# Reshaping a nanobody's interface with a DNA-binding protein

The target is the methylated-DNA-(protein)-cysteine S-methyltransferase DNA binding protein.

Target sequence: MQQEPDEFAELVLEVAERIPPGRVLSYGDVAELLGRGGPRQVGRVMARWGGGVPWWRVIRADGSPPPGHEVRALQEYLAEGTPLGQDGTRVDMRRARWDGRS

Starting nanobody, numbered sequentially along the chain: EVKLVESGGGLVQPGGSLRLSCAASGFAVSSYAMGWYRQTPGKQRDLVADITVVGLIKYGDSVKGRFTISRDNTKNTVYLQMNSLKPEDTAVYYCARRRILGGTREYYWGQGTQVTVSS

This is the structural model for those sequences.
Amino acid sequence: MQQEPDEFAELVLEVAERIPPGRVLSYGDVAELLGRGGPRQVGRVMARWGGGVPWWRVIRADGSPPPGHEVRALQEYLAEGTPLGQDGTRVDMRRARWDGRS
Amino acid sequence: EVKLVESGGGLVQPGGSLRLSCAASGFAVSSYAMGWYRQTPGKQRDLVADITVVGLIKYGDSVKGRFTISRDNTKNTVYLQMNSLKPEDTAVYYCARRRILGGTREYYWGQGTQVTVSS
């Protein structure tokens, strides 16, 4: 009865799971790393299926946390030492962006 | 039938090296996330190393810099090169195939191979 994620969705979730604490990727970064899809498709996967992975580490390119989850995401960034911007409401993407290497 | 067969375990002195192999059949190792986990008696299985379909690798904190996971798609085999072994690395090592299904993880486990690091 319940719909399973397709291959693309599984690939997105695997990328998200591998982002280290204190690092982030944008939705577009995930699509670029996979070599397929785009930020909108990645965002839809994260919205629908992302609850079991570190979803706060996949965010908008401007460093904004996922909409509707800002308080929880900021708590996670503080716990993980994720670099934040000057006002403390967004991730500092220049310092926090993961390079795809462990 | 899906099958994972680990080999390469054994007794080794501290500072030594071992290479574990996980031969897969019934599926392509290139199509799934594959990993190595270890377990000591009375404890849960801990991640040692994992490699995703697209080649992203994660190591457990205690093995970073000493262990290397790799995958040979032509032999349908996943390897764990273990260097600078310590007594704390003593455990049963399991190969696993892993999927993420709707935010949950499904594992298919091998039988395990014992690694003992002792003087």

Every structure and binding outcome described here comes from computation, not experiment.

## Around the target's Glu17 and Arg18

Trial 1 makes two replacements in the starting binder, K58R and R98Y. Lys58, in CDR2, rests against target Arg18. Arg98, in CDR3, forms a salt bridge with target Glu17 but also sits near the positive charge of Arg18. Predicted binding is essentially unchanged, so the starting design remains the template, the best design so far on which each trial builds. Tyr98 trades the salt bridge for a hydrogen bond to Arg18, while Arg58 brings its own positive charge close to that residue. Gains and losses may cancel.

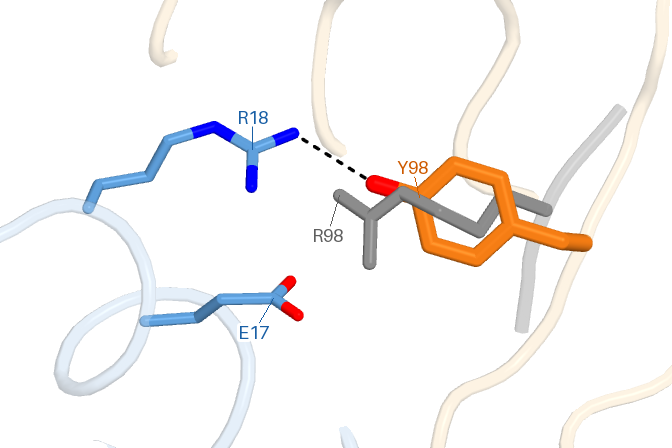
R98Y, with the old side chain in gray, the new one in orange, and target Glu17 and Arg18 in blue. These views use one predicted model apiece and draw its polar contacts as dashes; the text goes by what most predictions agree on, which may be fewer bonds.

Trial 2 makes the single replacement R98H, again removing the arginine paired with target Glu17. Predicted binding is reduced, and the variant cannot be placed reliably on the target. Histidine is short and mostly uncharged, so it may give up the salt bridge without reaching the hydrogen bond that tyrosine finds.

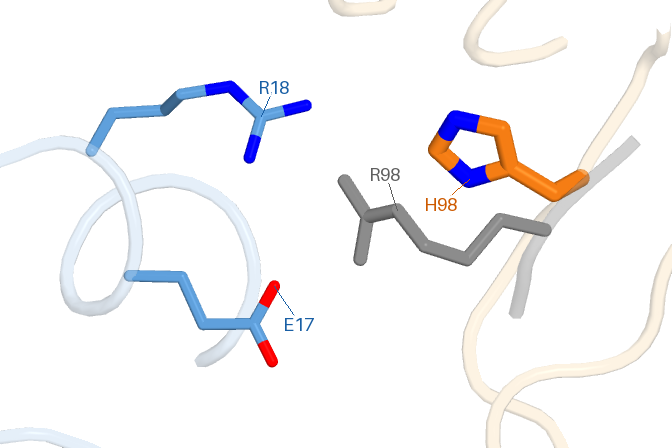
R98H beside target Glu17 and Arg18.

Trial 3 combines T52V and L56G in CDR2. Thr52 lies against target Glu14 and Arg18, and Leu56 touches target Val15, Arg18, Leu33, Trp98 and Gly100. The predicted effect is strongly negative, with no dependable bound structure. Glycine removes a broad packing surface and valine removes a hydroxyl next to charged residues, so either could be responsible.

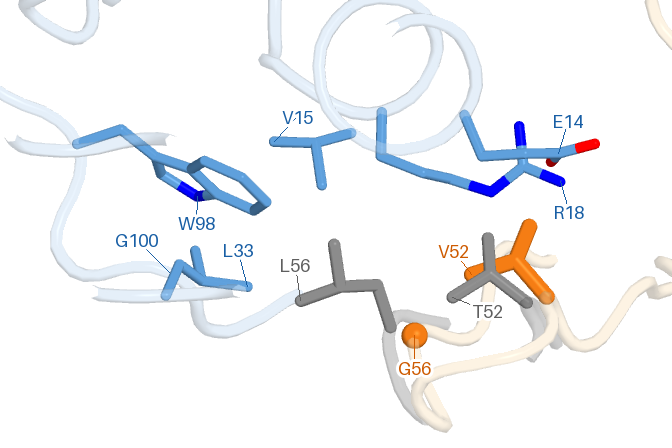
L56G and T52V among target Glu14, Val15, Arg18, Leu33 and Trp98.

Trial 4 pairs K58H with R105I. The binder's Lys58 contacts target Arg18, while its Arg105 makes a salt bridge with target Glu17 and a hydrogen bond to the backbone of target Gly52. Predicted binding is greatly reduced, and the binder's placement is uncertain. Isoleucine's side chain can make neither polar interaction, but its effect cannot be separated from that of the histidine.

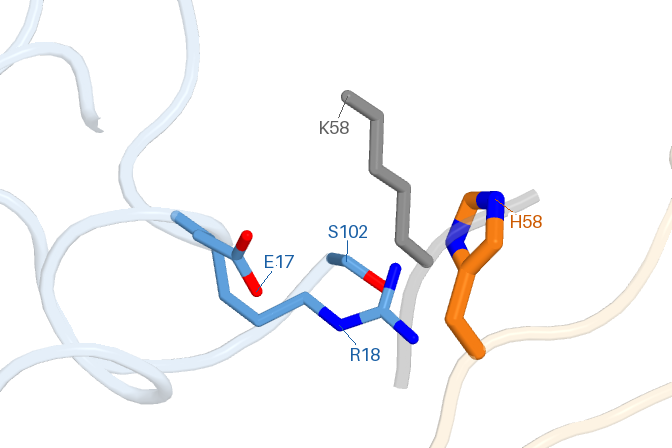
K58H with target Glu17, Arg18 and Ser102.

## The helical surface at target Glu14, Leu33 and Leu34

Trial 5 introduces A33L in CDR1, where the small alanine only grazes target Glu14. Predicted binding is greatly improved, and this variant becomes the template. The binder's new Leu33 packs against Glu14, probably filling space that alanine leaves empty. Even a charged residue such as glutamate has a hydrocarbon stem on which a nonpolar side chain can rest. The gain comes although binder Leu56 loses its packing with target Leu33, and binder Ile100 with target Glu14.

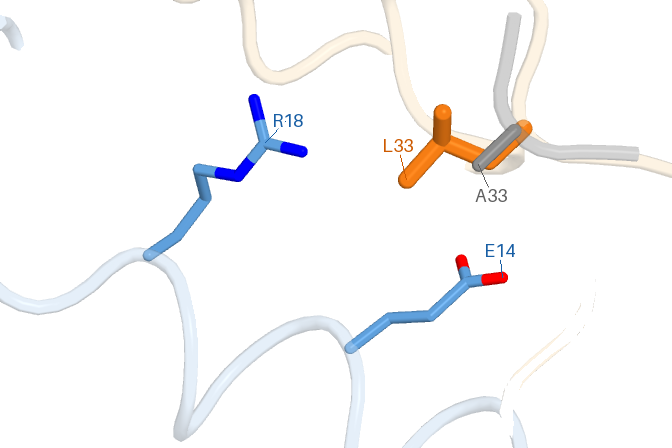
A33L next to target Glu14 and Arg18.

Trial 6 makes V54I and R105Q. The binder's Val54 sits on target Leu33 and Leu34, and its Arg105 engages target Glu17 and the backbone of target Gly52. The predicted effect is positive, and both replacements join the template.

Ile54 keeps both leucine contacts, whereas Gln105 only brushes Glu17. Elsewhere, binder Val53 gains a backbone hydrogen bond with target Glu14, and binder Arg99 gains a salt bridge with target Glu4. The larger isoleucine may suit the hydrophobic patch, though neither replacement is tested alone. The interactions of Arg105 are evidently dispensable in this setting.

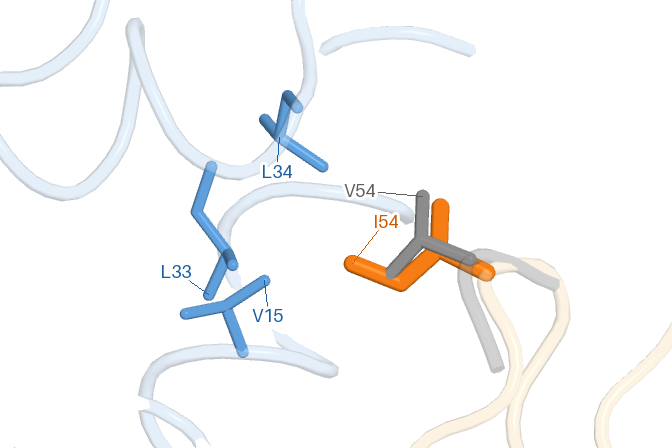
V54I with target Val15, Leu33 and Leu34.

Trial 7 brings together T52I and L101I. The binder's Thr52 contacts target Glu14 and Arg18, and its Leu101, in CDR3, leans on target Pro5. Predicted binding is sharply reduced, and no trustworthy complex emerges. One replacement adds nonpolar bulk and the other moves a side-chain branch nearer the backbone, so either might disturb the fit.

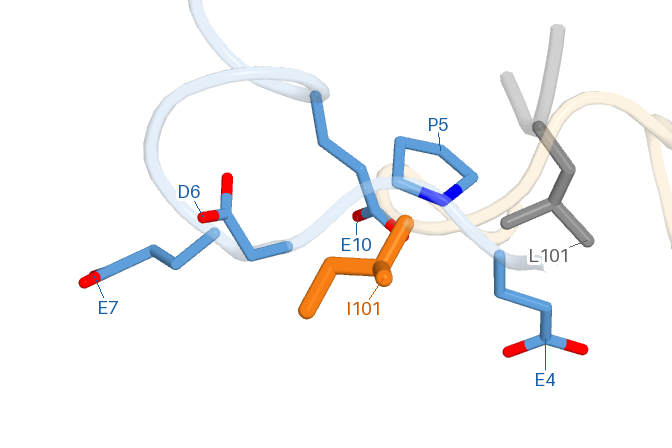
L101I, laid onto the template's pose, near target Glu4, Pro5 and Glu10.

Trial 8 tests T52I alone, replacing the same threonine beside target Glu14 and Arg18. The predicted effect is again strongly negative, with the binder's position unresolved. This replacement is therefore enough to harm the current template, and the cost of L101I remains unknown. With the loops as they stand, the added bulk or missing hydroxyl may be hard to accommodate.

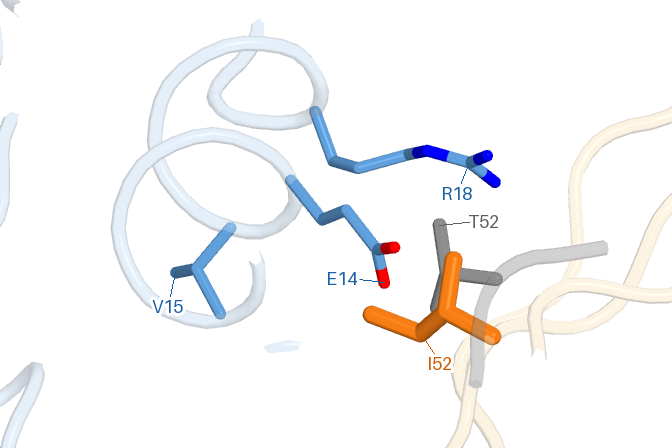
T52I beside target Glu14, Val15 and Arg18.

Trial 9 makes L56E, at a leucine that now touches target Val15, Arg18 and Trp98. Predicted binding is greatly reduced, leaving no reliable view of the new contacts. Glutamate might seem a natural partner for Arg18, but the valine and tryptophan make this site largely nonpolar. Drawing a charge out of water and onto that surface probably costs more than a salt bridge could repay.

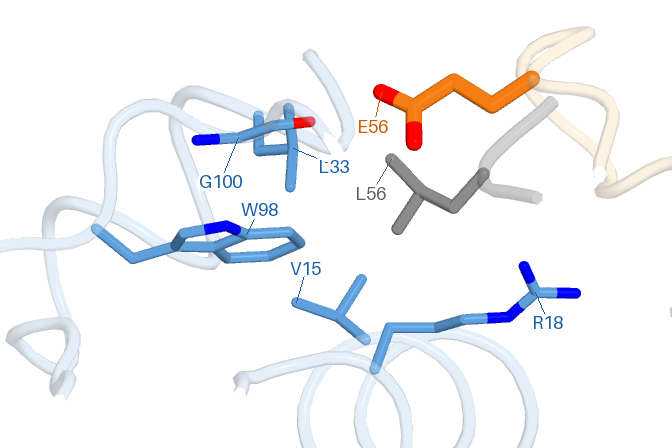
L56E among target Val15, Arg18, Leu33, Trp98 and Gly100.

## CDR3 against target Pro5, Trp49 and Gly52

Trial 10 introduces G102M, at a binder glycine in faint contact with target Pro5, Leu13 and Trp49. The predicted effect is large and negative. Met102 merely skims Trp49, and binder Lys58 loses its packing against target Arg18. A glycine near hydrophobic residues can look like a gap to fill, but here the loop may depend on its small size or backbone freedom.

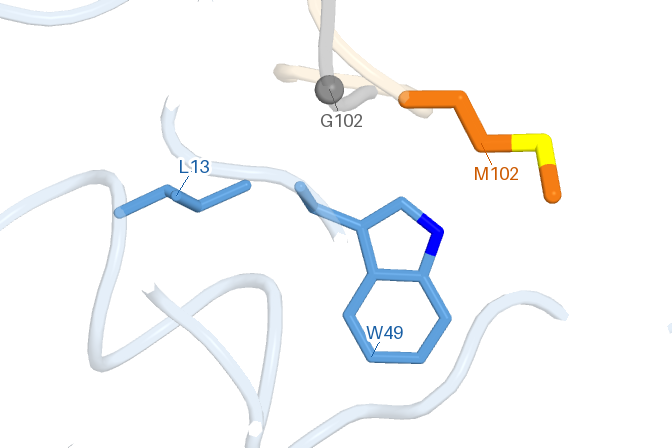
G102M near target Leu13 and Trp49.

Trial 11 places two serines in CDR3, through L101S and G103S. Leu101 rests on target Pro5, and Gly103 lightly touches target Trp49 and Gly52. Predicted binding is much reduced. Ser101 keeps only marginal contact with Pro5, as does Ser103 with Gly52, and binder Lys58 again loses its packing with target Arg18. Removing leucine from the proline ring is a plausible cause, although Ser103 may contribute.

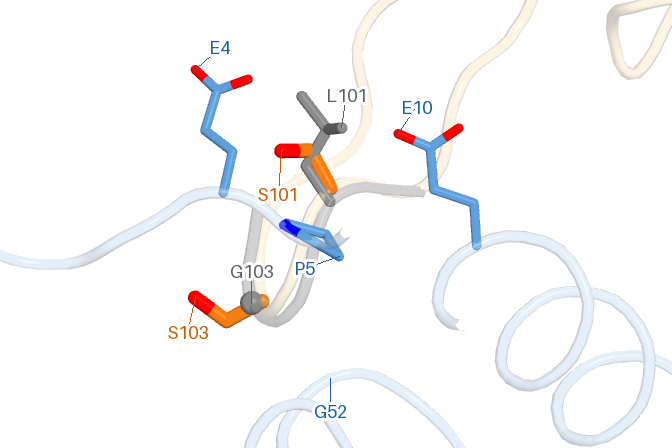
L101S and G103S with target Glu4, Pro5, Glu10 and Gly52.

## The target's charged helix and neighboring loops

Trial 12 combines D50F and I54Y in CDR2. Asp50 forms a salt bridge with target Arg18, and Ile54 lies on target Leu33 and Leu34. The pair has a strongly negative predicted effect and yields no convincing bound arrangement. Phenylalanine cannot replace the charge pairing, and tyrosine may be too large for a site that accepts valine and isoleucine.

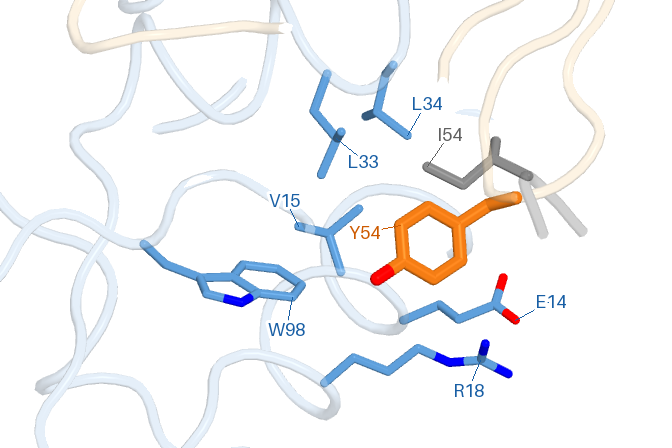
I54Y with target Val15, Arg18, Leu33, Leu34 and Trp98.

Trial 13 couples L33D with D50F. The binder's Leu33 rests on target Glu14, and its Asp50 pairs with target Arg18. Predicted binding is greatly reduced, and the geometry of the complex is uncertain. Besides removing the salt bridge, the pair probably puts a negative charge next to Glu14. D50F is common to this trial and the previous one, which makes it suspect, but it is never tested alone.

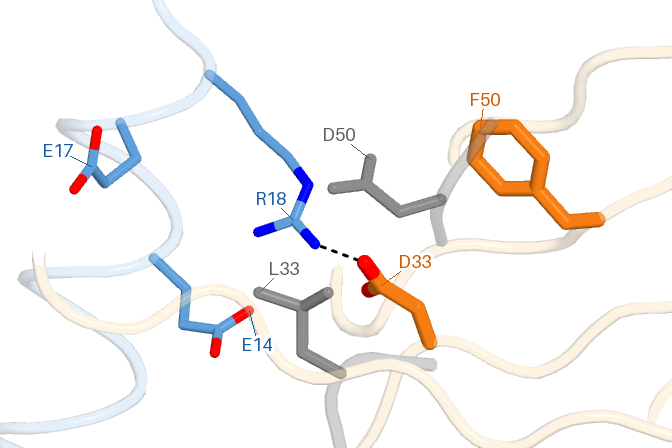
L33D and D50F beside target Glu14, Glu17 and Arg18.

Trial 14 makes T52I together with G103D. The binder's Thr52 touches target Glu14 and Arg18, while its Gly103 grazes target Trp49 and Gly52. Predicted binding is improved, and both replacements enter the template.

Asp103 forms a hydrogen bond to the backbone of target Gly52, and binder Ile52 and Val53 both pack against Glu14. Binder Arg98 also no longer sits close to the like charge of Arg18. Since T52I alone is strongly negative on the same template, G103D accounts for the reversal, perhaps by anchoring CDR3 in a position that lets isoleucine fit. Whether G103D would help without T52I is untested.

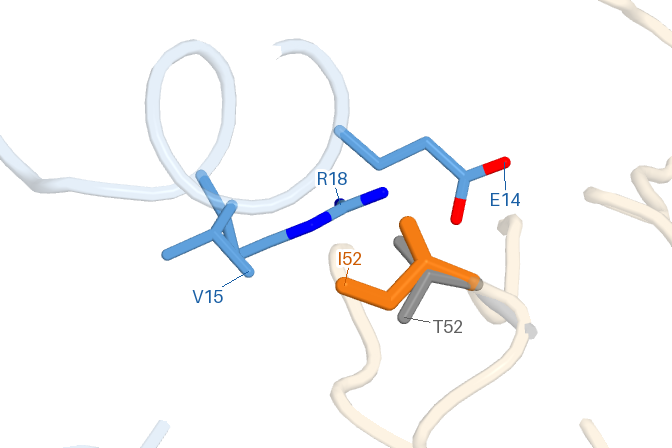
T52I with target Glu14, Val15 and Arg18.

Trial 15 introduces I52E and R99Y. The binder's Ile52 sits against target Glu14, and its Arg99 makes salt bridges with target Glu4 and Glu10. The predicted effect is strongly negative, and the binder finds no well-defined placement. Both replacements make the binder more negative opposite an acidic surface: Glu52 may repel Glu14, and Tyr99 cannot keep the salt bridges.

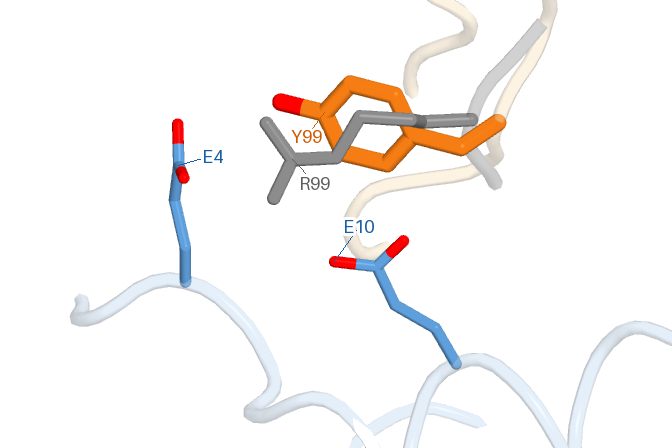
R99Y, laid onto the template's pose, near target Glu4 and Glu10.

Trial 16 pairs V53Q with I57P in CDR2. Val53 packs against target Leu11 and Glu14 and has a backbone hydrogen bond with the latter, while Ile57 only brushes target Arg18 and Ser102. Predicted binding is sharply reduced.

Gln53 keeps the Leu11 contact but loses those with Glu14, and Pro57 scarcely reaches Arg18. Binder Ile52 gains packing against Arg18, but the charge of binder Lys58 now lies close to that arginine, and binder Asp103 loses its hydrogen bond. A polar residue at 53 or a rigid proline at 57 may shift the fit well beyond its own position.

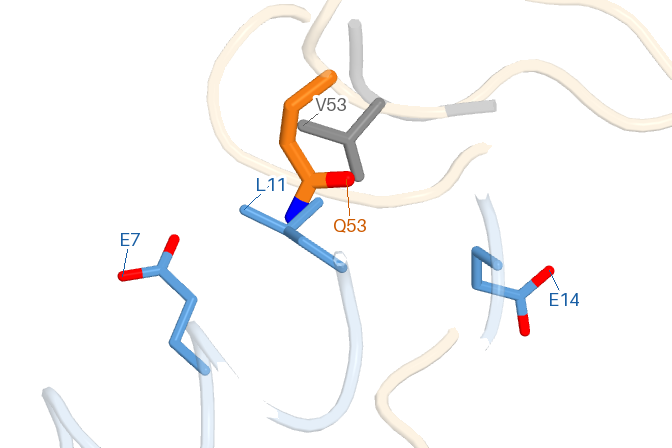
V53Q beside target Glu7, Leu11 and Glu14.

## The interface as a whole

The best design is the template from trial 14, which carries A33L, T52I, V54I, G103D and R105Q. Its interface is modelled with confidence, and its predicted binding is greatly improved over the start.

Final nanobody: EVKLVESGGGLVQPGGSLRLSCAASGFAVSSYLMGWYRQTPGKQRDLVADIIVIGLIKYGDSVKGRFTISRDNTKNTVYLQMNSLKPEDTAVYYCARRRILGDTQEYYWGQGTQVTVSS

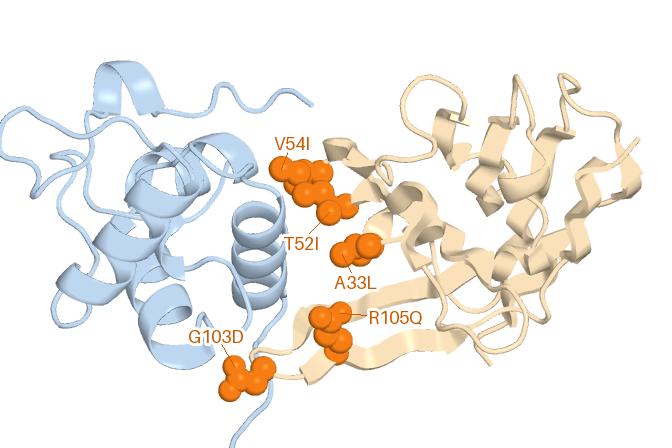
The final complex, with the target in pale blue, the binder in pale orange, and side chains that differ from the start as orange spheres.

The predictions favor aliphatic side chains against the target's helices. Binder Leu33, the clearest single gain, joins Ile52 and Val53 around target Glu14. Binder Ile54 covers target Leu33 and Leu34, and binder Leu56 meets target Arg18 and Trp98. In CDR3, Ile100, which is never varied, lies along target Leu13, Glu14 and Glu17, while Leu101 reaches the target's loop at Pro5.

Around this packing, they favor complementary charges: binder Asp50 for target Arg18, binder Arg98 for target Glu17, and binder Arg99 for target Glu4 and Glu10. They also favor keeping glycine at binder position 102 and placing aspartate at 103, where it bonds to the target's backbone. Isoleucine at 52 is favored only alongside that aspartate.

The clearest things to avoid in the binder are a negative charge at 56, a bulky methionine at 102, histidine at 98, and Ile52 without Asp103. On the less direct evidence of paired replacements, the predictions also discourage acidic residues facing target Glu14, aromatic rings at binder positions 50, 54 and 99, polar side chains at 53 and 101, glycine at 56, and proline at 57.